A helical minibinder and its variants against a bacterial TIR domain

The starting design was an 88-residue minibinder that laid its first helix across a TIR domain-containing protein from Streptomycetaceae, with its second helix adding contacts alongside. The structures described here were predicted, and every statement about binding rests on a computed assessment of their interfaces, not on measurement.

Target sequence: MLEDPRRGEPRSSVQQPYGFLSYGRTPHVPESDRPPDDRLIRFHSKLTDDLMELTDLDAKIPAVYLDRRIPLGSAWEDELKRRLARCQVLVPVLSRRLFTSEWCALEWECFQRRQQLHRERGTFTRNAIVPVLWNPLRPDEIPRPYSDLQYTHQDFGDDYPTVGLLGLQTHGRHKTFNKVVYQLAQKIVEVAVSARLEPCDPSVFDDLFDSLNGSAGEEH

Starting binder sequence: MSVKEMSDAQIDLFFDDLLFAYGVVEQEGQPKEVAEDLAEFSELAFEGKLTEEVKEKLKRLVREHYPNSKKGKLMLKAIDRVAELVAQ

Structure prediction before any mutation:
């Protein structure tokens, strides 16, 4: 079924961001002349452009949040809760670093709780998580719960599952990269429209953040 | 105006501009003076306590560390937009 993004919007024109990119940060190598996460930022920019072209989202509303931190302590944690409470689709950017990130695990648990609360209200309960491969990963390297999700996306063509979004960029496959990101944007819109995940009160995440802070003093 | 008094649209603009500024610092070698003053600017802006002195000090450091840079010019504009938003 062709999904019309406008069908899923509130009558009052209160629009929500479409996505939240959850990703494992690449450490900076001091001898490198390339900024950390430069290729992830390019992916985020392309995805943003495609979402804005595919939808009627107000230009003042972020199409997709990028999971970065600002050194504002609890003020940034409150903003992160707000973003997780407002986005329509969670997009885990699968990499080995994501699988060991306590912050990414927290974002996952928050979004799962939000989906559970939505289901308990008796509304549509479609899963609103769309994972995507960043690096080349063998199936046995992808842990649960991510391994239970569709991350290969057959419609993205044969190169994507072999090299991931990173590989499409580094191997100079820019046309294929652009096509795959556009298809991901289409999928995000389709999932957002069918899931109809409503915002929640960000305070429902407080105990999850408190648990991480109680153990996060020794985060690696 | 503190961030707690802002609408969702204003909050999105506030953090979008700060994230851009932090991105420039991270991508351009992260000079300690700029990073420290950006953090002070951000904290005071978040609390609605930003002063002209803090803003202008940060802008001077940005000009010193990123002269004639497109990213530096865009960062200066982001700093101004944050200050304007907080001043409302």
């Amino acid at each position: 079924m062709l999904e019309d993004p406008r069908r899923g919007e509130p009558r009052s024109s209160v629009q929500q961001p479409y996505g939240f990119l959850s990703y494992g940060r690449t450490p900076h190598v001091p001898e490198s002349d390339r900024p950390p996460d430069d290729r992830l930022i390019r992916f985020h920019s392309k995805l943003t452009d495609d979402l804005m072209e595919l939808t009627d989202l107000d230009a003042k509303i972020p199409a997709v949040y990028l999971d970065r931190r600002i050194p504002l302590g609890s003020a940034w944690e409150d903003e992160l809760k707000r973003r997780l409470a407002r986005c329509q689709v969670l997009v885990p950017v699968l990499s080995r670093r994501l699988f060991t990130s306590e912050w990414c695990a927290l974002e996952w648990e928050c979004f799962q709780r939000r989906q559970q609360l939505h289901r308990e209200r008796g509304t549509f309960t479609r899963n609103a998580i769309v994972p995507v491969l960043w690096n080349p990963l063998r199936p046995d390297e992808i842990p649960r719960p991510y391994s239970d999700l569709q991350y290969t996306h057959q419609d993205f063509g044969d190169d994507y599952p072999t090299v991931g979004l990173l590989g499409l960029q580094t191997h100079g496959r820019h046309k294929t990269f652009n096509k795959v990101v556009y298809q991901l944007a289409q999928k995000i819109v389709e999932v957002a429209v069918s899931a109809r995940l409503e915002p929640c009160d960000p305070s429902v995440f407080d105990d999850l953040f408190d648990s991480l802070n109680g153990s996060a003093g020794e985060e690696h | 105006m503190s961030v707690k008094e802002m609408s969702d649209a204003q909050i999105d603009l506030f953090f979008d501009d700060l994230l851009f500024a932090y991105g420039v610092v991270e991508q351009e070698g992260q000079p300690k003076e700029v990073a420290e003053d950006l953090a002070e600017f951000s904290e005071l802006a978040f609390e609605g306590k930003l002063t002209e002195e803090v803003k202008e000090k940060l802008k001077r450091l940005v000009r010193e560390h990123y002269p004639n840079s497109k990213k530096g010019k865009l960062m200066l504009k982001a700093i101004d937009r944050v200050a304007e938003l907080v001043a409302q």

Near the beginning of the first helix, binder D8 and D12 formed salt bridges with target R82 and R86. Farther along, binder F15, L19 and Y22 covered a largely nonpolar patch around target I70, P71 and W76, and binder E26 paired with target R68. From the second helix, binder E43 and F46 rested against target L72 and A75, respectively. Each mutant was made from the best design so far, the working design, and compared with it.

The D12K mutant came out far behind in the prediction. Binder D12 had touched target P62, hydrogen-bonded to Y65 and bridged to R82 and R86, though it also lay near the like-charged E79. With lysine, the binder could not be placed reliably. A longer, positive side chain probably suited this arginine-rich site poorly.

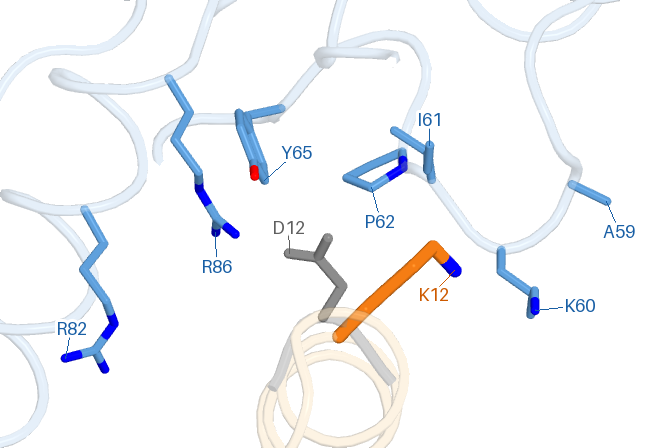
D12K, with the old side chain in gray, the new one in orange and target residues, including P62, Y65, R82 and R86, in blue. The close-ups each come from a single predicted structure, whose polar contacts are dashed; the text goes by what most predictions agree on, which may be fewer bonds.

With Y22M, predicted binding was reduced. The tyrosine had lain against target I70 and P71, and the mutant gave no dependable arrangement to inspect. Aromatic rings often stack well on proline, and a flexible methionine may have been a poor replacement for that flat surface.

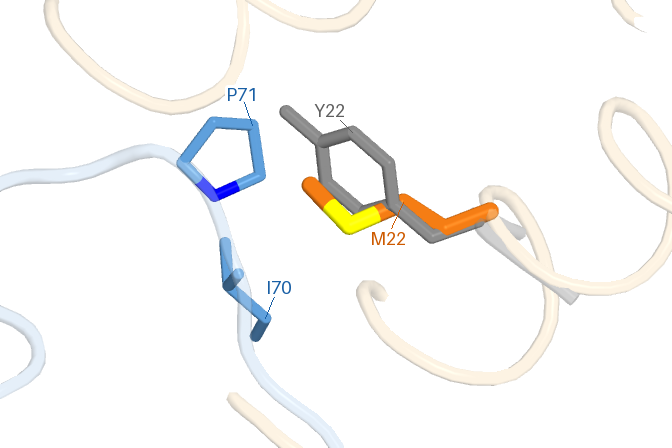
Y22M beside target I70 and P71.

The paired substitutions I11K/A39Q greatly improved predicted binding, and this mutant became the working design. In the first helix, lysine leaned on target R82 as isoleucine had. In the second, alanine had made no lasting contact, whereas glutamine reached target P71 and hydrogen-bonded to its backbone. That added bond offered a plausible explanation, but neither substitution was tested alone, so the gain belonged to the pair.

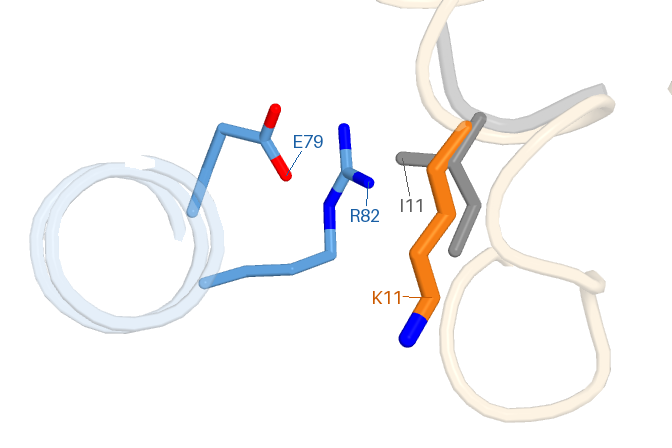
I11K near target E79 and R82.

K11Y/D12W fell far behind the working design in the prediction. Binder K11 had rested on target R82, next to the polar network around binder D12, and with both replaced no trustworthy complex emerged. The bulky rings may have crowded a site that suited a short polar group, although their separate effects were unknown.

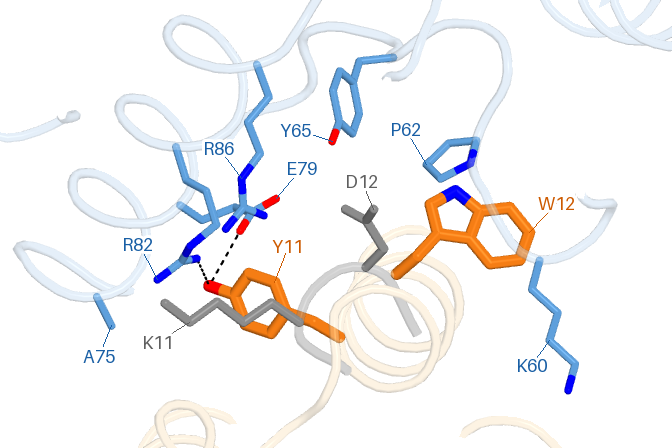
K11Y/D12W among target residues including P62, Y65, E79, R82 and R86.

For D8Q/K11E, predicted binding was sharply reduced, and the binder's position became uncertain. Glutamine removed the charge with which binder D8 had paired with target R82 and R86, while glutamate at position 11 introduced an acid in the neighborhood of target E79. Lost attraction, new repulsion or both could have been responsible.

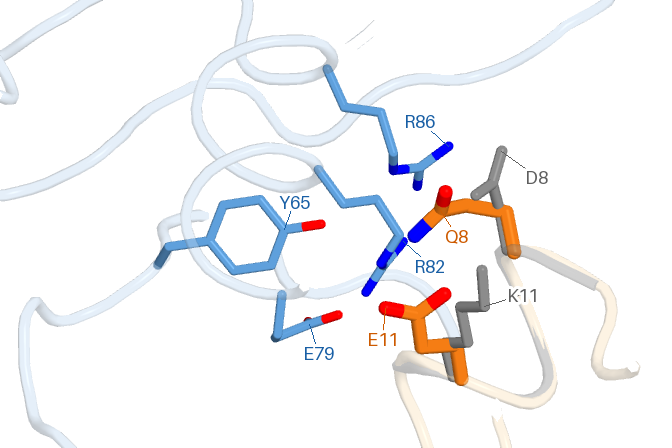
D8Q/K11E laid onto the earlier design's pose, with target Y65, E79, R82 and R86.

Q27D left predicted binding essentially unchanged. At the far end of the first helix, aspartate touched target P35 just as glutamine had, suggesting that this contact tolerated a shorter, charged side chain. The working design kept Q27.

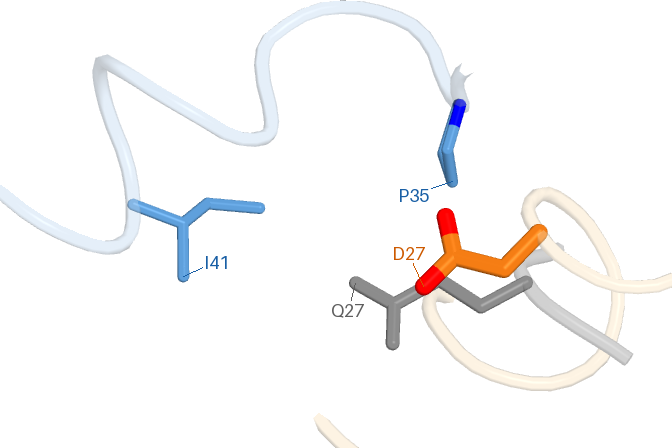
Q27D next to target P35 and I41.

The mutant F15Y/F46M came out behind in the prediction. Tyrosine at binder position 15 kept the contacts with target W76 and E79 but lost the one with I70, and binder L18 also parted from that isoleucine. Methionine at position 46 touched target L72 as well as A75. Poorer coverage of target I70 may have outweighed the added contact, but the loss could not be assigned to either substitution.

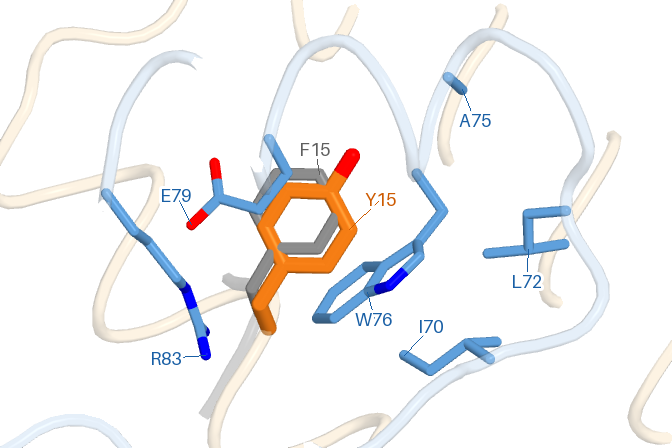
F15Y with target residues including I70, A75, W76 and E79.

Q27M finished about level with the working design in the prediction and was not kept. Methionine met target P35 as glutamine had, so a more hydrophobic side chain apparently found little more to use at this edge of the interface.

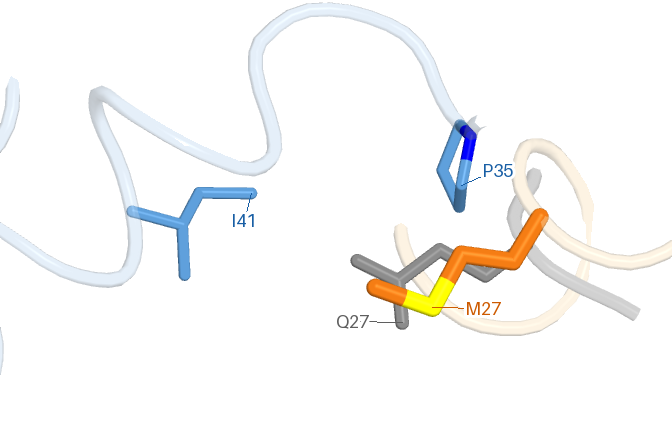
Q27M alongside target P35 and I41.

With L19I, predicted binding improved, and the substitution was carried forward. In the working design, this leucine in the first helix had contacted target R68 and I70; isoleucine contacted R68 and W76. The two side chains are equal in size but branch at different carbons, so the benefit probably came from a better fit of shape near the tryptophan.

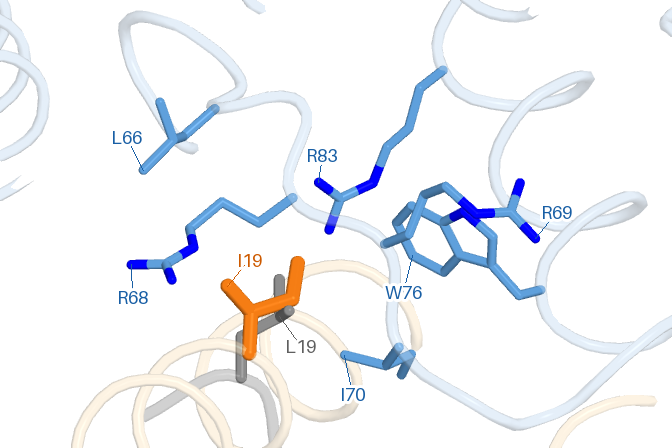
L19I amid target residues including R68, I70 and W76.

F46V came out ahead in the prediction and joined the working design. Phenylalanine in the second helix had touched only target A75, while valine touched both A75 and L72. Binder S42 also gained a contact with target L72, and binder I19 reached target I70 as binder L18 drew away from it. The smaller side chain may have let the second helix settle closer to the target loop.

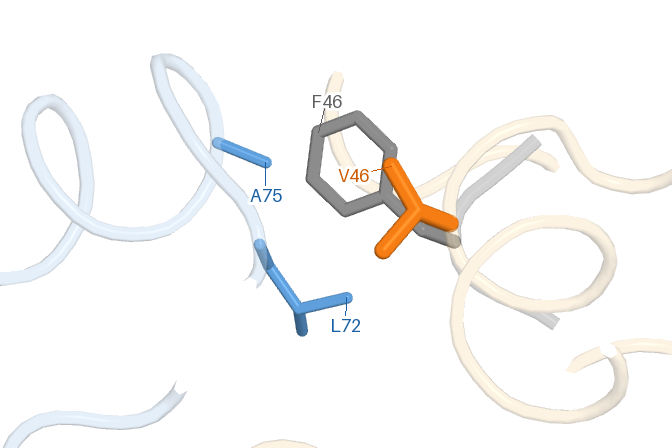
F46V facing target L72 and A75.

D12I/F15A greatly reduced predicted binding, and no well-defined complex was obtained. Isoleucine could supply neither the hydrogen bond nor the salt bridges of binder D12, and alanine lacked the ring that had covered target I70, W76 and E79. A polar anchor and a nonpolar one were removed together, leaving the share of each unresolved.

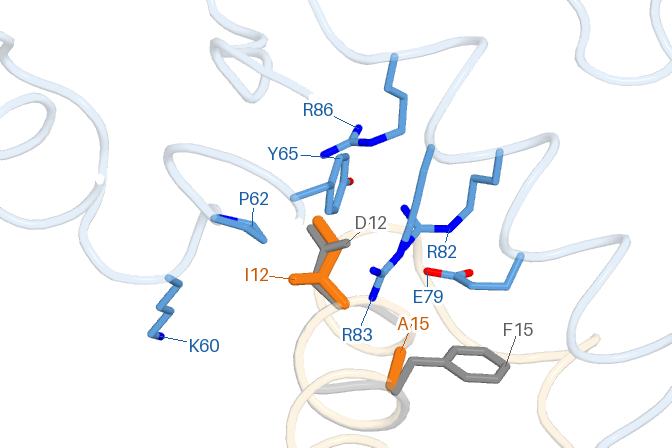
D12I/F15A superimposed on the earlier design's pose, with target residues including Y65, E79, R82 and R86.

The single substitution L18R put the design far behind in the prediction. Leucine had only grazed target I70 and L72, and arginine found no consistent partner, yet the binder shifted as a whole. Binder F15 left target I70, binder I19 left target R68, and a salt bridge from binder D16 to target R83 broke. New hydrogen bonds, from the backbone of binder F15 to target R83 and from binder D17 to the backbone of target L66, evidently did not compensate. A long, charged side chain may have been hard to accommodate beside the nonpolar patch.

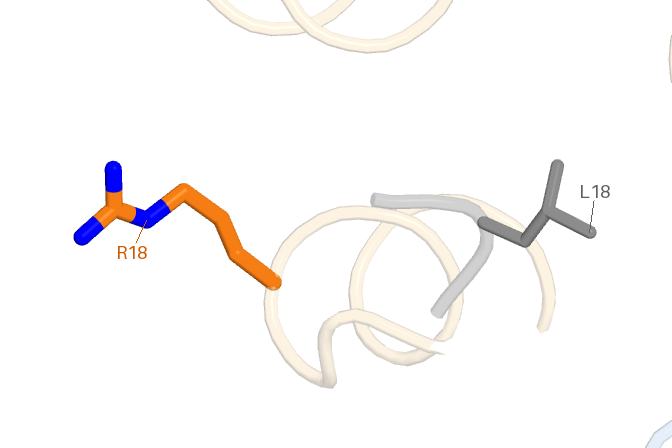
L18R, with the old binder laid onto the new pose and no target residue close enough to be drawn.

Predicted binding was about the same with D12N, and aspartate stayed in the working design. Asparagine still touched target P62 and hydrogen-bonded to Y65, and a hydrogen bond to R82 replaced the salt bridges. Binder D8 lost its packing against target R86. Size and hydrogen bonding thus seemed to matter more at position 12 than negative charge, perhaps because neutrality also relieved repulsion from target E79.

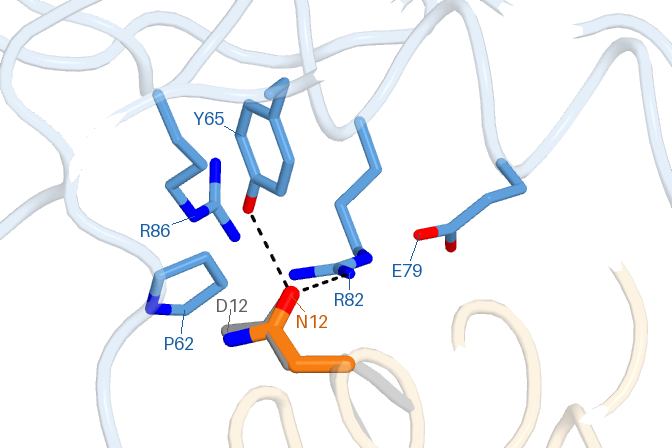
D12N surrounded by target P62, Y65, E79, R82 and R86.

L13E made no appreciable difference to predicted binding and was set aside. Although position 13 belonged to the binder's first helix, neither leucine nor glutamate engaged the target steadily, which probably explained why the added charge was tolerated.

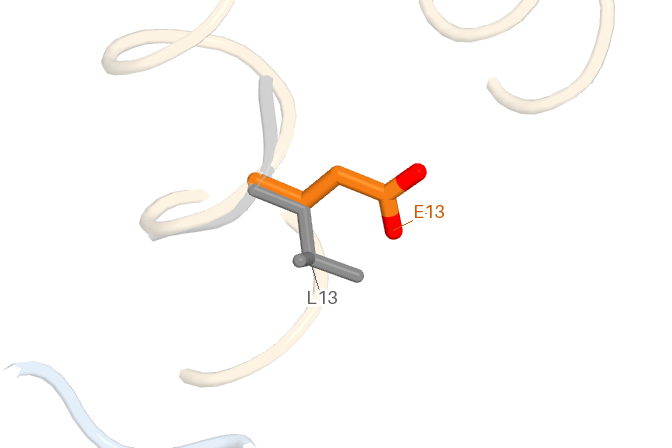
L13E, with no target residue near enough to appear.

The E84K mutant came out neither ahead nor behind in the prediction. This charge reversal lay in the binder's fourth helix, where neither side chain had a regular partner on the target, and it was not adopted.

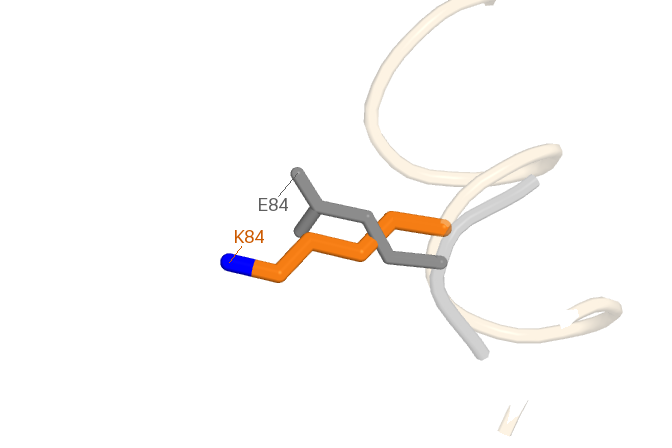
E84K, with no target residue within drawing range.

With D12Y/F15T, predicted binding dropped steeply, and the binder had no convincing placement. Tyrosine put a large ring where aspartate had fitted among target Y65, R82 and R86, while threonine offered little of the surface that phenylalanine had presented to target I70 and W76. Either change, or the two together, might have unsettled the interface.

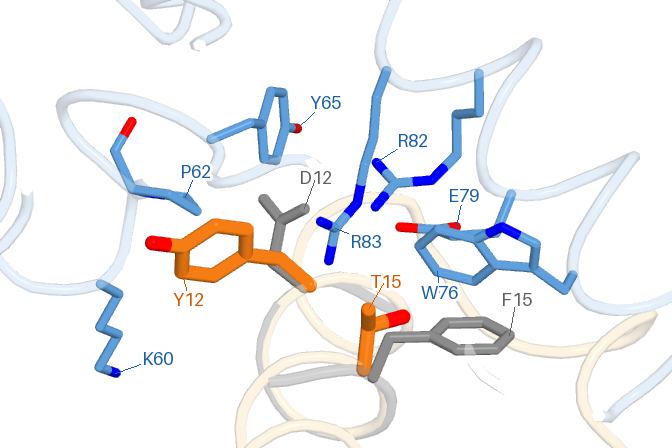
D12Y/F15T placed on the earlier design's pose, with target residues including Y65, W76, E79 and R82.

F15Y/E26V roughly matched the working design in the prediction and was not carried forward. Here tyrosine kept the contacts with target I70, W76 and E79 and added a hydrogen bond to the backbone of A75. Valine still touched target P36 but gave up the glutamate's salt bridges to R25 and R68. A gain may have offset a loss, or both substitutions may have mattered little.

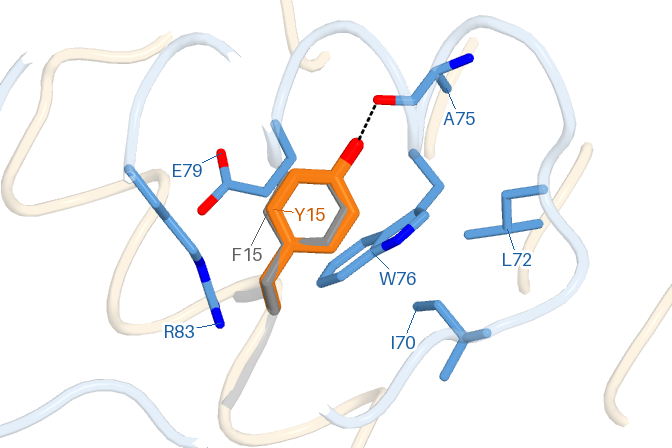
F15Y shown against target residues including I70, A75, W76 and E79.

After Q27E, predicted binding was effectively unchanged, and glutamine remained. Glutamate kept the contact with target P35 and formed no salt bridge, consistent with a position largely indifferent to the side chains tried.

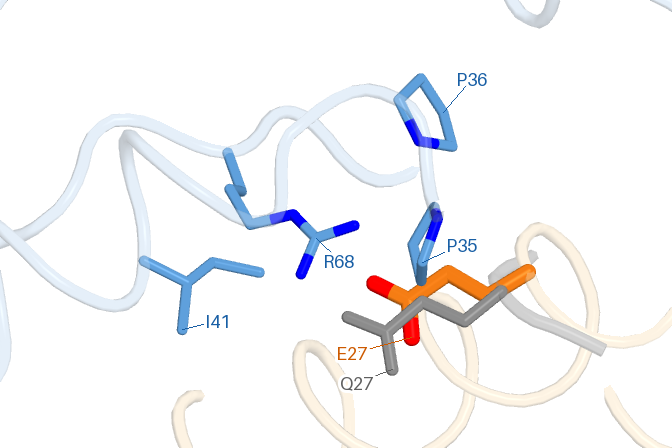
Q27E near target P35, P36, I41 and R68.

The best design overall carried I11K/L19I/A39Q/F46V and came out far ahead of the starting design in the prediction, with a confidently modelled interface.

Final binder sequence: MSVKEMSDAQKDLFFDDLIFAYGVVEQEGQPKEVAEDLQEFSELAVEGKLTEEVKEKLKRLVREHYPNSKKGKLMLKAIDRVAELVAQ

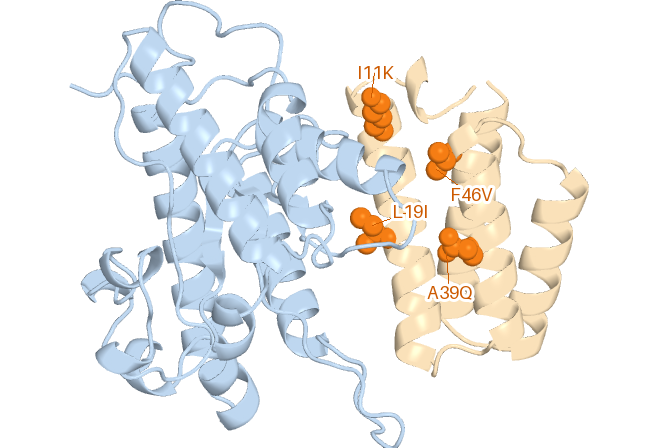
The whole final complex, with the target in pale blue, the binder in pale orange and side chains that differ from the start as orange spheres.

The predictions favored a binder whose first helix met target R82, R83 and R86 with short acidic side chains at positions 8, 12 and 16. At binder position 12, asparagine served about as well as aspartate, whereas lysine and every pair that placed a bulky or nonpolar residue there fared much worse. Over target I70, P71 and W76, the preferred binder offered aromatic rings at 15 and 22 and isoleucine rather than leucine at 19. Valine was favored over phenylalanine at 46, against target L72 and A75. Binder K11, resting on target R82, and binder Q39, hydrogen-bonding to the backbone of target P71, were favored as a pair.

Binder positions 13, 27 and 84 tolerated the substitutions tried, and the salt bridges of E26 were dispensable, at least alongside F15Y. The changes to avoid, by these predictions, were positive charge at binder positions 12 or 18, methionine at 22, small residues at 15 together with loss of D12, and the pairs D8Q/K11E and F15Y/F46M.